# Changing a minibinder against a bacterial serine hydrolase

The target is a bacterial serine hydrolase family protein.

Target sequence: MAKIKNVVIAHCYGCEPSSHWFPWLENELKHDGLKVFVPNFGQDEVPMFDKWASALEAVLQKVDPSETVLIGHSLGGALIPRVLSGWKGEKFKAAFLVAAPFTDLGWPTLRPFFKKGVVGANVVEKVGVVKIFASDNDPYVPLEHAYKYQEILGGEVVIENGKEHLWQEEYEGLLHTVRQLFAGMKI

Starting binder sequence: SRRERERRRRRLRRIRKYIRNYIRRRRSYDRLIARYLKNPDGLDEAAAAIKEFLIYTPVFLERLRKML

Here is the predicted structure of the unmutated complex.
Amino acid sequence: MAKIKNVVIAHCYGCEPSSHWFPWLENELKHDGLKVFVPNFGQDEVPMFDKWASALEAVLQKVDPSETVLIGHSLGGALIPRVLSGWKGEKFKAAFLVAAPFTDLGWPTLRPFFKKGVVGANVVEKVGVVKIFASDNDPYVPLEHAYKYQEILGGEVVIENGKEHLWQEEYEGLLHTVRQLFAGMKI
Amino acid sequence: SRRERERRRRRLRRIRKYIRNYIRRRRSYDRLIARYLKNPDGLDEAAAAIKEFLIYTPVFLERLRKML
Repeated sequence: MAKIKNVVIAHCYGCEPSSHWFPWLENELKHDGLKVFVPNFGQDEVPMFDKWASALEAVLQKVDPSETVLIGHSLGGALIPRVLSGWKGEKFKAAFLVAAPFTDLGWPTLRPFFKKGVVGANVVEKVGVVKIFASDNDPYVPLEHAYKYQEILGGEVVIENGKEHLWQEEYEGLLHTVRQLFAGMKI
Repeated sequence: SRRERERRRRRLRRIRKYIRNYIRRRRSYDRLIARYLKNPDGLDEAAAAIKEFLIYTPVFLERLRKML
């Protein structure tokens, strides 16, 4: 009884598919029998929303949304609801936002991304399960940003203690959450 | 042991990659600031980019310290 078949990981600003926990999570989930996609958005000085959105959307066309979990770290976490706001296809099974900024943080390098990428009121209709992961001592993203996403998307905010920008090489709590969903458990 | 040397090599490769990424980001900020300064109205944007880099650098140094 497979509840999900695909996991898509959207990486952070200045990152790559091999960053942080991405390759570890990919390896664990592949051993569980899931297909894992980690599109490479590049490491441009100033990330452009249209480029990142196009790369994510190309992957989304290859999967059945009803069997697919979207996971995004930092800017990749911000990307997901902004792409889903314009999504015309079927509803996604779940979206997990990890250390996701709600604003450009006052950073000129992020300003164009957030100016172009907007979250529409209809985004809650594009995804079933939402979980928002944040750390109480994130050096970049205030905890309040997680609650802003919760206001728009619903779902649970999961607060980690002392985990900084959630860039650890192994993130067991995230893996556990995916595995609960894979097992057909209500999360 | 051989396993200890292997783990140490992986750690050093990770640290080197982290430092190289910081240098690349620093060069990107330098280019961005220079572009803003060429614009008559770009001083505010240049100051904001400097501020962004000043937030990024201490975070990088603290994380690097923990990796060493």

All structures and all effects of sequence changes described here are computed predictions rather than measurements.

Step 1. Arg3Ser + Pro58Lys is predicted to improve binding. Neither position holds a steady contact with the target before or after, and binder Lys17 loses its hydrogen bond to target Ser18, so the contacts do not explain the gain. Proline disrupts helical backbones, and replacing it may steady the binder's second helix, but that effect cannot be separated from Arg3Ser in the first. This variant becomes the parent sequence.

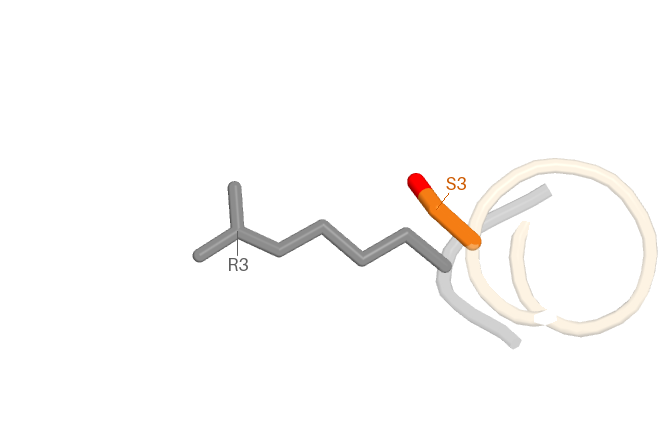
Arg3Ser is shown with the old binder laid onto the new pose, the old side chain gray and the new one orange; target residues, blue in close-ups, are too distant to appear. The close-ups each come from a single predicted structure, whose polar contacts are dashed; the text follows the consensus of the predictions, so the two can differ.

Step 2. The Arg25Gln variant is predicted to bind the target better. In the first helix, Arg25 rests against target Tyr13, whereas glutamine hydrogen-bonds to it, suggesting that a shorter, neutral amide suits this spot. Binder Lys17 also regains its hydrogen bond to target Ser18, and binder Arg63 gains one to the backbone of target Trp167. The change is carried forward.

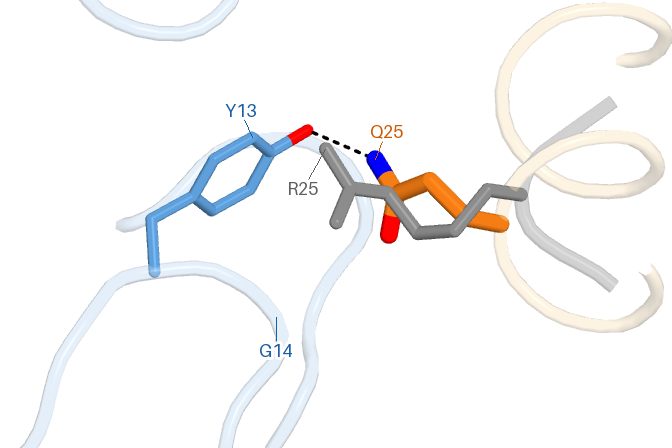
Arg25Gln is shown with target Tyr13 and Gly14.

Step 3. For Tyr56Asp, the prediction is greatly reduced binding. Tyr56, in the second helix, only grazes target Tyr140, yet the variant cannot be placed on the target with confidence. The tyrosine may support local packing in a way that a small, charged aspartate cannot. The parent sequence stays as it is.

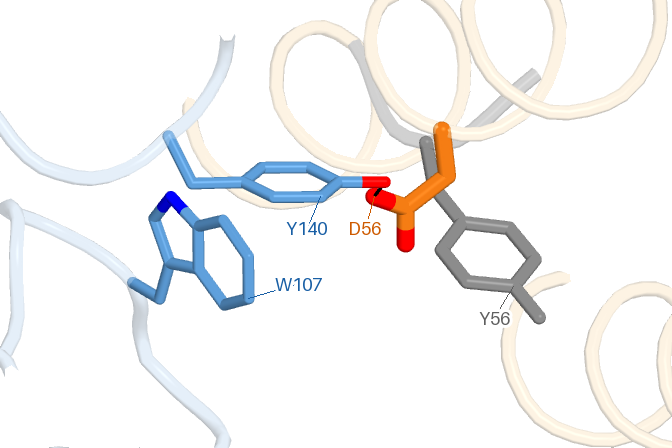
Tyr56Asp is shown with target Trp107 and Tyr140.

Step 4. Arg14Ala + Ile55Phe is expected to improve binding. Alanine gives up the first-helix arginine's salt bridge to target Glu169 and hardly reaches that residue. In the second helix, Ile55 lies against target Tyr140, while phenylalanine also reaches target Trp107, plausibly a better fit between aromatic rings. Elsewhere, binder Leu32 gains contact with target Val46, binder Ser28 eases off target Glu45, and the Lys17 and Arg63 hydrogen bonds from step 2 disappear. Neither change can take sole credit, and both join the parent sequence.

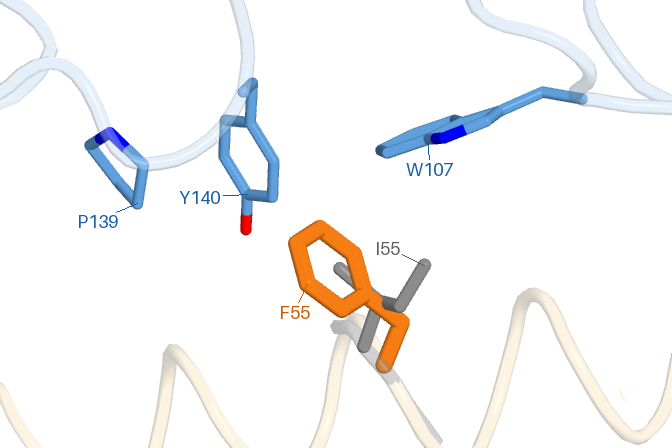
Ile55Phe is shown with target Trp107, Pro139 and Tyr140.

Step 5. The Arg2Pro variant is predicted to bind the target about as well. Neither residue makes a lasting target contact, and proline is probably tolerated because it falls at the very start of the first helix, where it disturbs little backbone hydrogen bonding. The change is not kept.

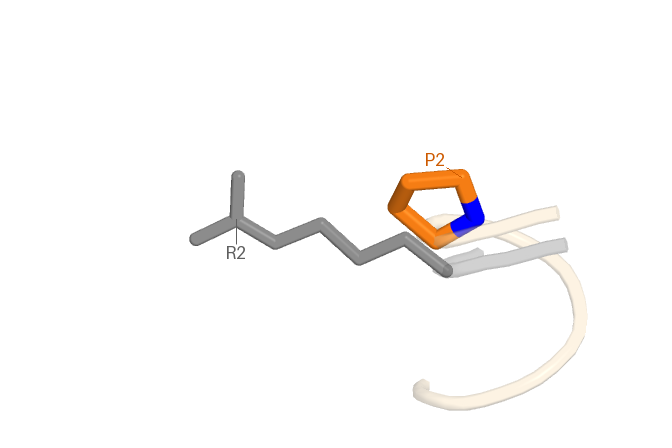
Arg2Pro is shown with no target residue near enough to draw.

Step 6. With Glu52Leu + Phe55Trp, the predicted call is sharply reduced binding. In the parent's second helix, Glu52 sits against target Trp107, Pro108 and Thr109, hydrogen-bonding to the threonine's side chain and backbone, while Phe55 meets target Trp107 and Tyr140. The variant has no reliable modelled position. Leucine's side chain cannot make those bonds, and tryptophan may be too bulky, so either change could be responsible. Both are discarded.

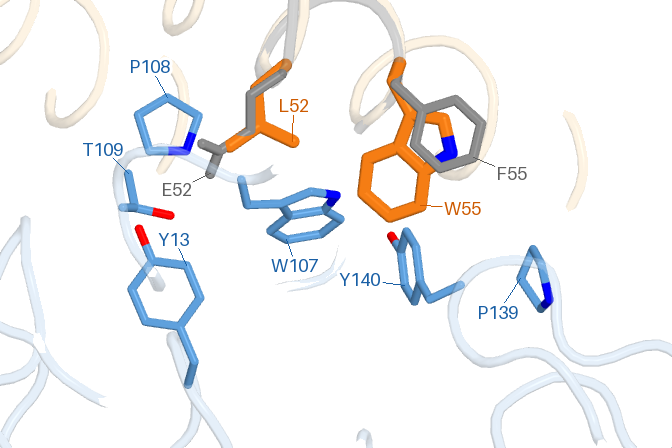
Glu52Leu + Phe55Trp is laid onto the earlier design's pose, with target Tyr13, Trp107, Pro108, Thr109, Pro139 and Tyr140.

Step 7. Ser28Asn + Arg31Tyr is predicted to weaken binding. In the first helix, Ser28 only brushes target Glu45, whereas asparagine packs against it and hydrogen-bonds to the backbone of target Gln43. Binder Arg24 gains a hydrogen bond to Gln43 too. However, tyrosine replaces Arg31's salt bridge to Glu45 with simple packing, and the lost charge pairing may outweigh the additions. The parent sequence stands.

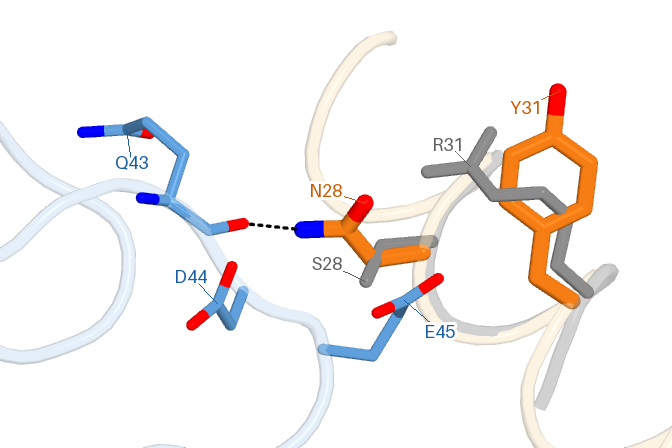
Ser28Asn + Arg31Tyr is shown with target Gln43, Asp44 and Glu45.

Step 8. The Tyr56Asp variant, now made from the parent carrying Ala14 and Phe55, is predicted to bind far worse. Aspartate turns a glancing contact with target Tyr140 into a hydrogen bond, and binder Ser28 and Phe55 gain packing against target Glu45 and Pro139, respectively. But binder Gln25 loses its bond to target Tyr13, and binder Glu52 loses its hold on target Pro108 and the Thr109 backbone. The local gain seems to cost the wider fit, and the change is dropped.

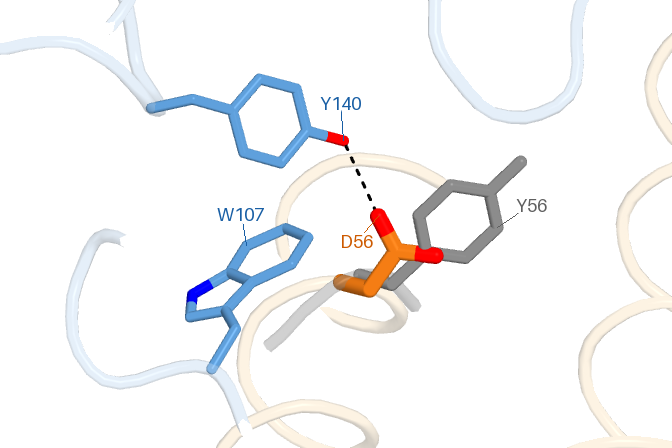
Tyr56Asp is shown beside target Trp107 and Tyr140.

Step 9. For Arg24Glu + Gln25Ala, the prediction is a large loss of binding. In the parent's first helix, Arg24 hydrogen-bonds to the backbone of target Gly14 and leans on target Gln43, while Gln25 bonds to target Tyr13. No convincing complex emerges for the variant. Alanine removes the amide, and glutamate cannot stand in for arginine as a hydrogen-bond donor, either of which could matter. Neither change is kept.

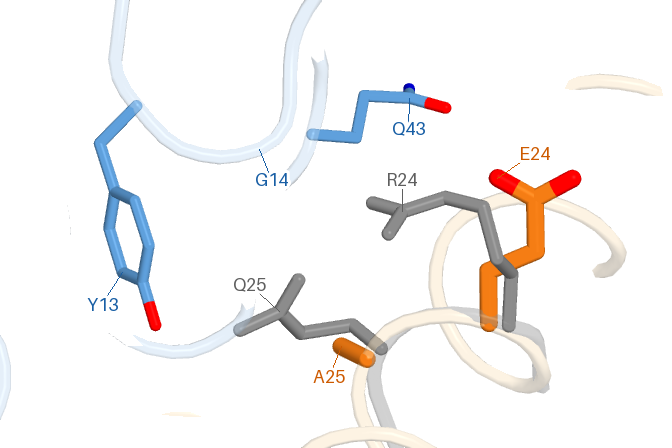
Arg24Glu + Gln25Ala is laid onto the earlier design's pose, with target Tyr13, Gly14 and Gln43.

Step 10. Ala48Val + Tyr56Trp is expected to weaken binding severely. In the parent, Ala48 fits against target Pro108 and Tyr56 skims target Tyr140; the variant's placement is too uncertain to compare. Both changes enlarge second-helix side chains, and valine favors helices less than alanine does, so crowding or a less stable helix may contribute. The parent sequence is retained.

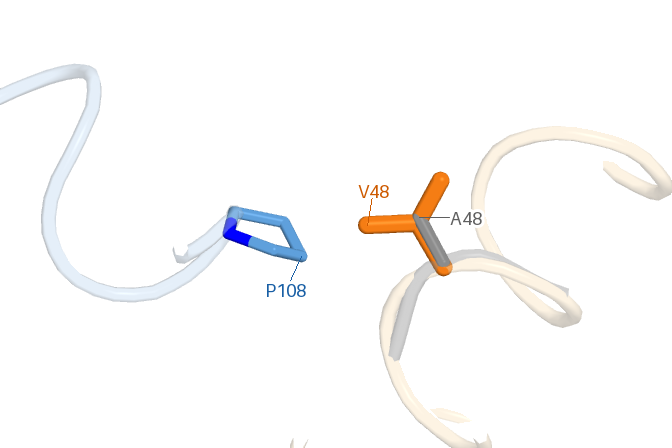
Ala48Val is laid onto the earlier design's pose, with target Pro108.

Step 11. The Leu32Trp + Arg63Ala variant is predicted to bind the target much worse. The parent sets first-helix Leu32 against target Val46 and second-helix Arg63 against target Trp167. The variant yields no dependable arrangement, leaving open whether tryptophan overfills its space, alanine leaves the target's ring uncovered, or both. The changes are set aside.

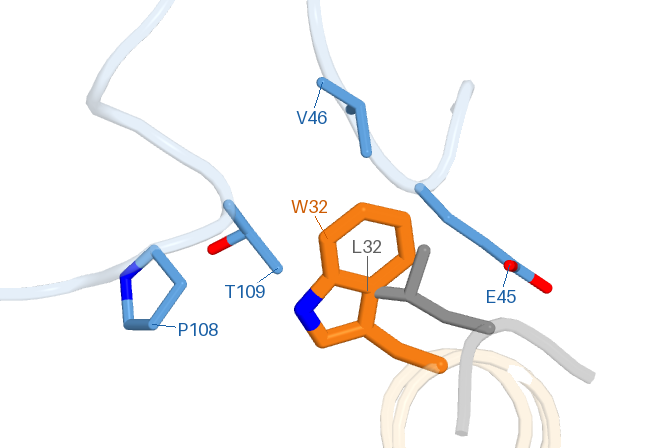
Leu32Trp is shown with target Glu45, Val46, Pro108 and Thr109.

Step 12. With Arg24Met + Arg35His, the predicted call is greatly reduced binding. Methionine lacks Arg24's hydrogen bond to the target's Gly14 backbone and scarcely meets target Gln43. Further along the first helix, Arg35's salt bridge to target Glu45 gives way to a shorter, mostly neutral histidine with no stable contact. Binder Ser28 and Phe55 gain the same packing as in step 8, apparently too little to compensate. The parent sequence is unchanged.

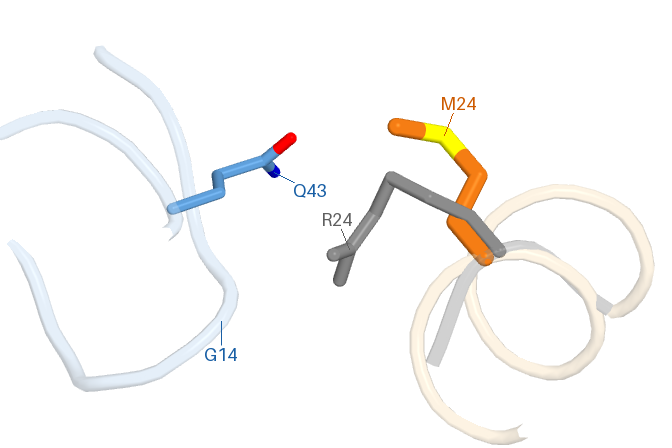
Arg24Met is shown with target Gly14 and Gln43.

Step 13. Arg31Asn + Arg63Met is predicted to weaken binding greatly. The variant cannot be positioned reliably, so any explanation rests on the parent. Neutral asparagine cannot reproduce Arg31's salt bridge to target Glu45. Methionine might still cover target Trp167, but lacks the flat, charged group with which arginine can engage an aromatic ring. Either loss could contribute, and neither change is adopted.

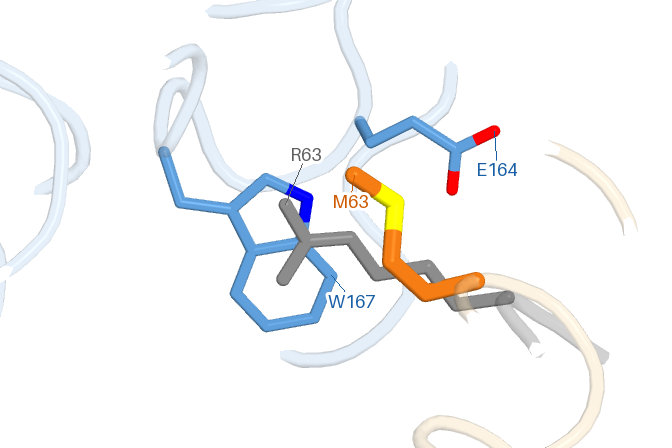
Arg63Met is shown with target Glu164 and Trp167.

Step 14. The Tyr56Leu variant is predicted to bind the target far worse. Leucine packs against target Trp107 and Tyr140, where tyrosine only skims the latter, and binder Tyr29 gains a hydrogen bond to target Tyr13 and contact with target Thr109. Yet binder Gln25 and Glu52 lose the same contacts as in step 8. Since both a charged and a hydrophobic replacement bring these losses, Tyr56 may help set how the binder sits. It stays in the parent sequence.

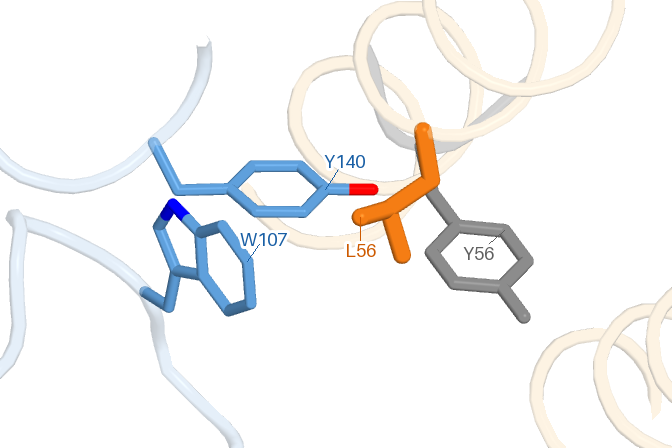
Tyr56Leu is shown with target Trp107 and Tyr140.

Step 15. For Gln25Val + Arg35His, the prediction is much weaker binding. No trustworthy complex is available to inspect, but valine cannot make Gln25's hydrogen bond to target Tyr13, and histidine is unlikely to keep Arg35's salt bridge to target Glu45. Arg35His also appears in step 12, though never alone, so its share remains uncertain. Both changes are discarded.

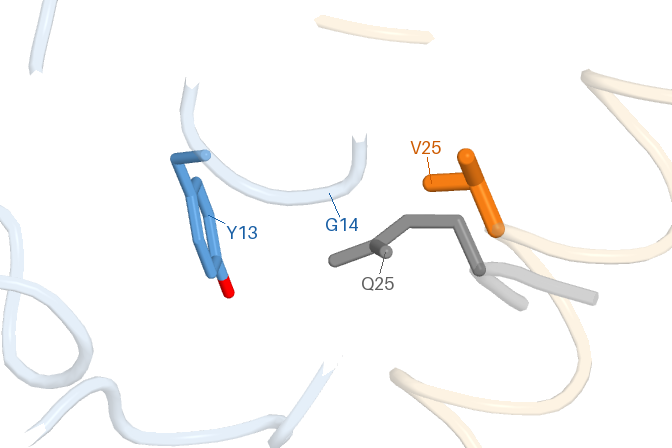
Gln25Val is shown with target Tyr13 and Gly14.

The best design is the parent sequence established in step 4, carrying Arg3Ser + Arg14Ala + Arg25Gln + Ile55Phe + Pro58Lys. It is predicted to bind far better than the starting design, and its interface is modelled with confidence.

Final binder sequence: SRSERERRRRRLRAIRKYIRNYIRQRRSYDRLIARYLKNPDGLDEAAAAIKEFLFYTKVFLERLRKML

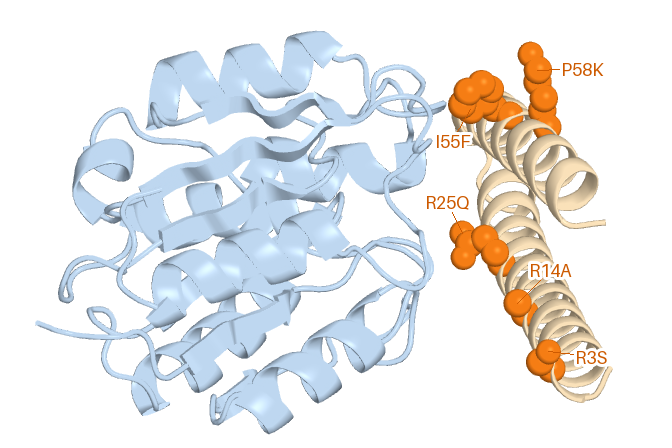
The whole final complex is shown with the target pale blue, the binder pale orange and the side chains that differ from the start as orange spheres.

On the binder's first helix, the predictions favor hydrogen-bonding and positively charged side chains: Gln25 for target Tyr13, Arg24 for target Gly14 and Gln43, and Arg31 and Arg35 for target Glu45. Of these, only Gln25 is supported by a change made alone. Binder Lys17 adds a bond to the target's Ser18 backbone, and Leu32 supplies hydrophobic contact with target Val46.

On the second helix, they favor a close fit to the target's aromatic residues and prolines: small Ala48 against Pro108, hydrogen-bonding Glu52 at Trp107 through Thr109, aromatic Phe55 against Trp107 and Tyr140, and long Arg63 against Trp167. These preferences all come from paired changes. Binder Val59, against target Pro139, Tyr140 and Trp167, and Lys66, paired with target Glu164, complete the interface but remain untested.

The predictions also favor keeping binder Tyr56 despite its slight contact, and possibly keeping proline out of the second helix's middle. They argue against combinations that remove the binder's arginines at 24, 31, 35 or 63, or add further bulk at 32, 48 or 55, and against gaining new contacts at the expense of those made by Gln25 and Glu52.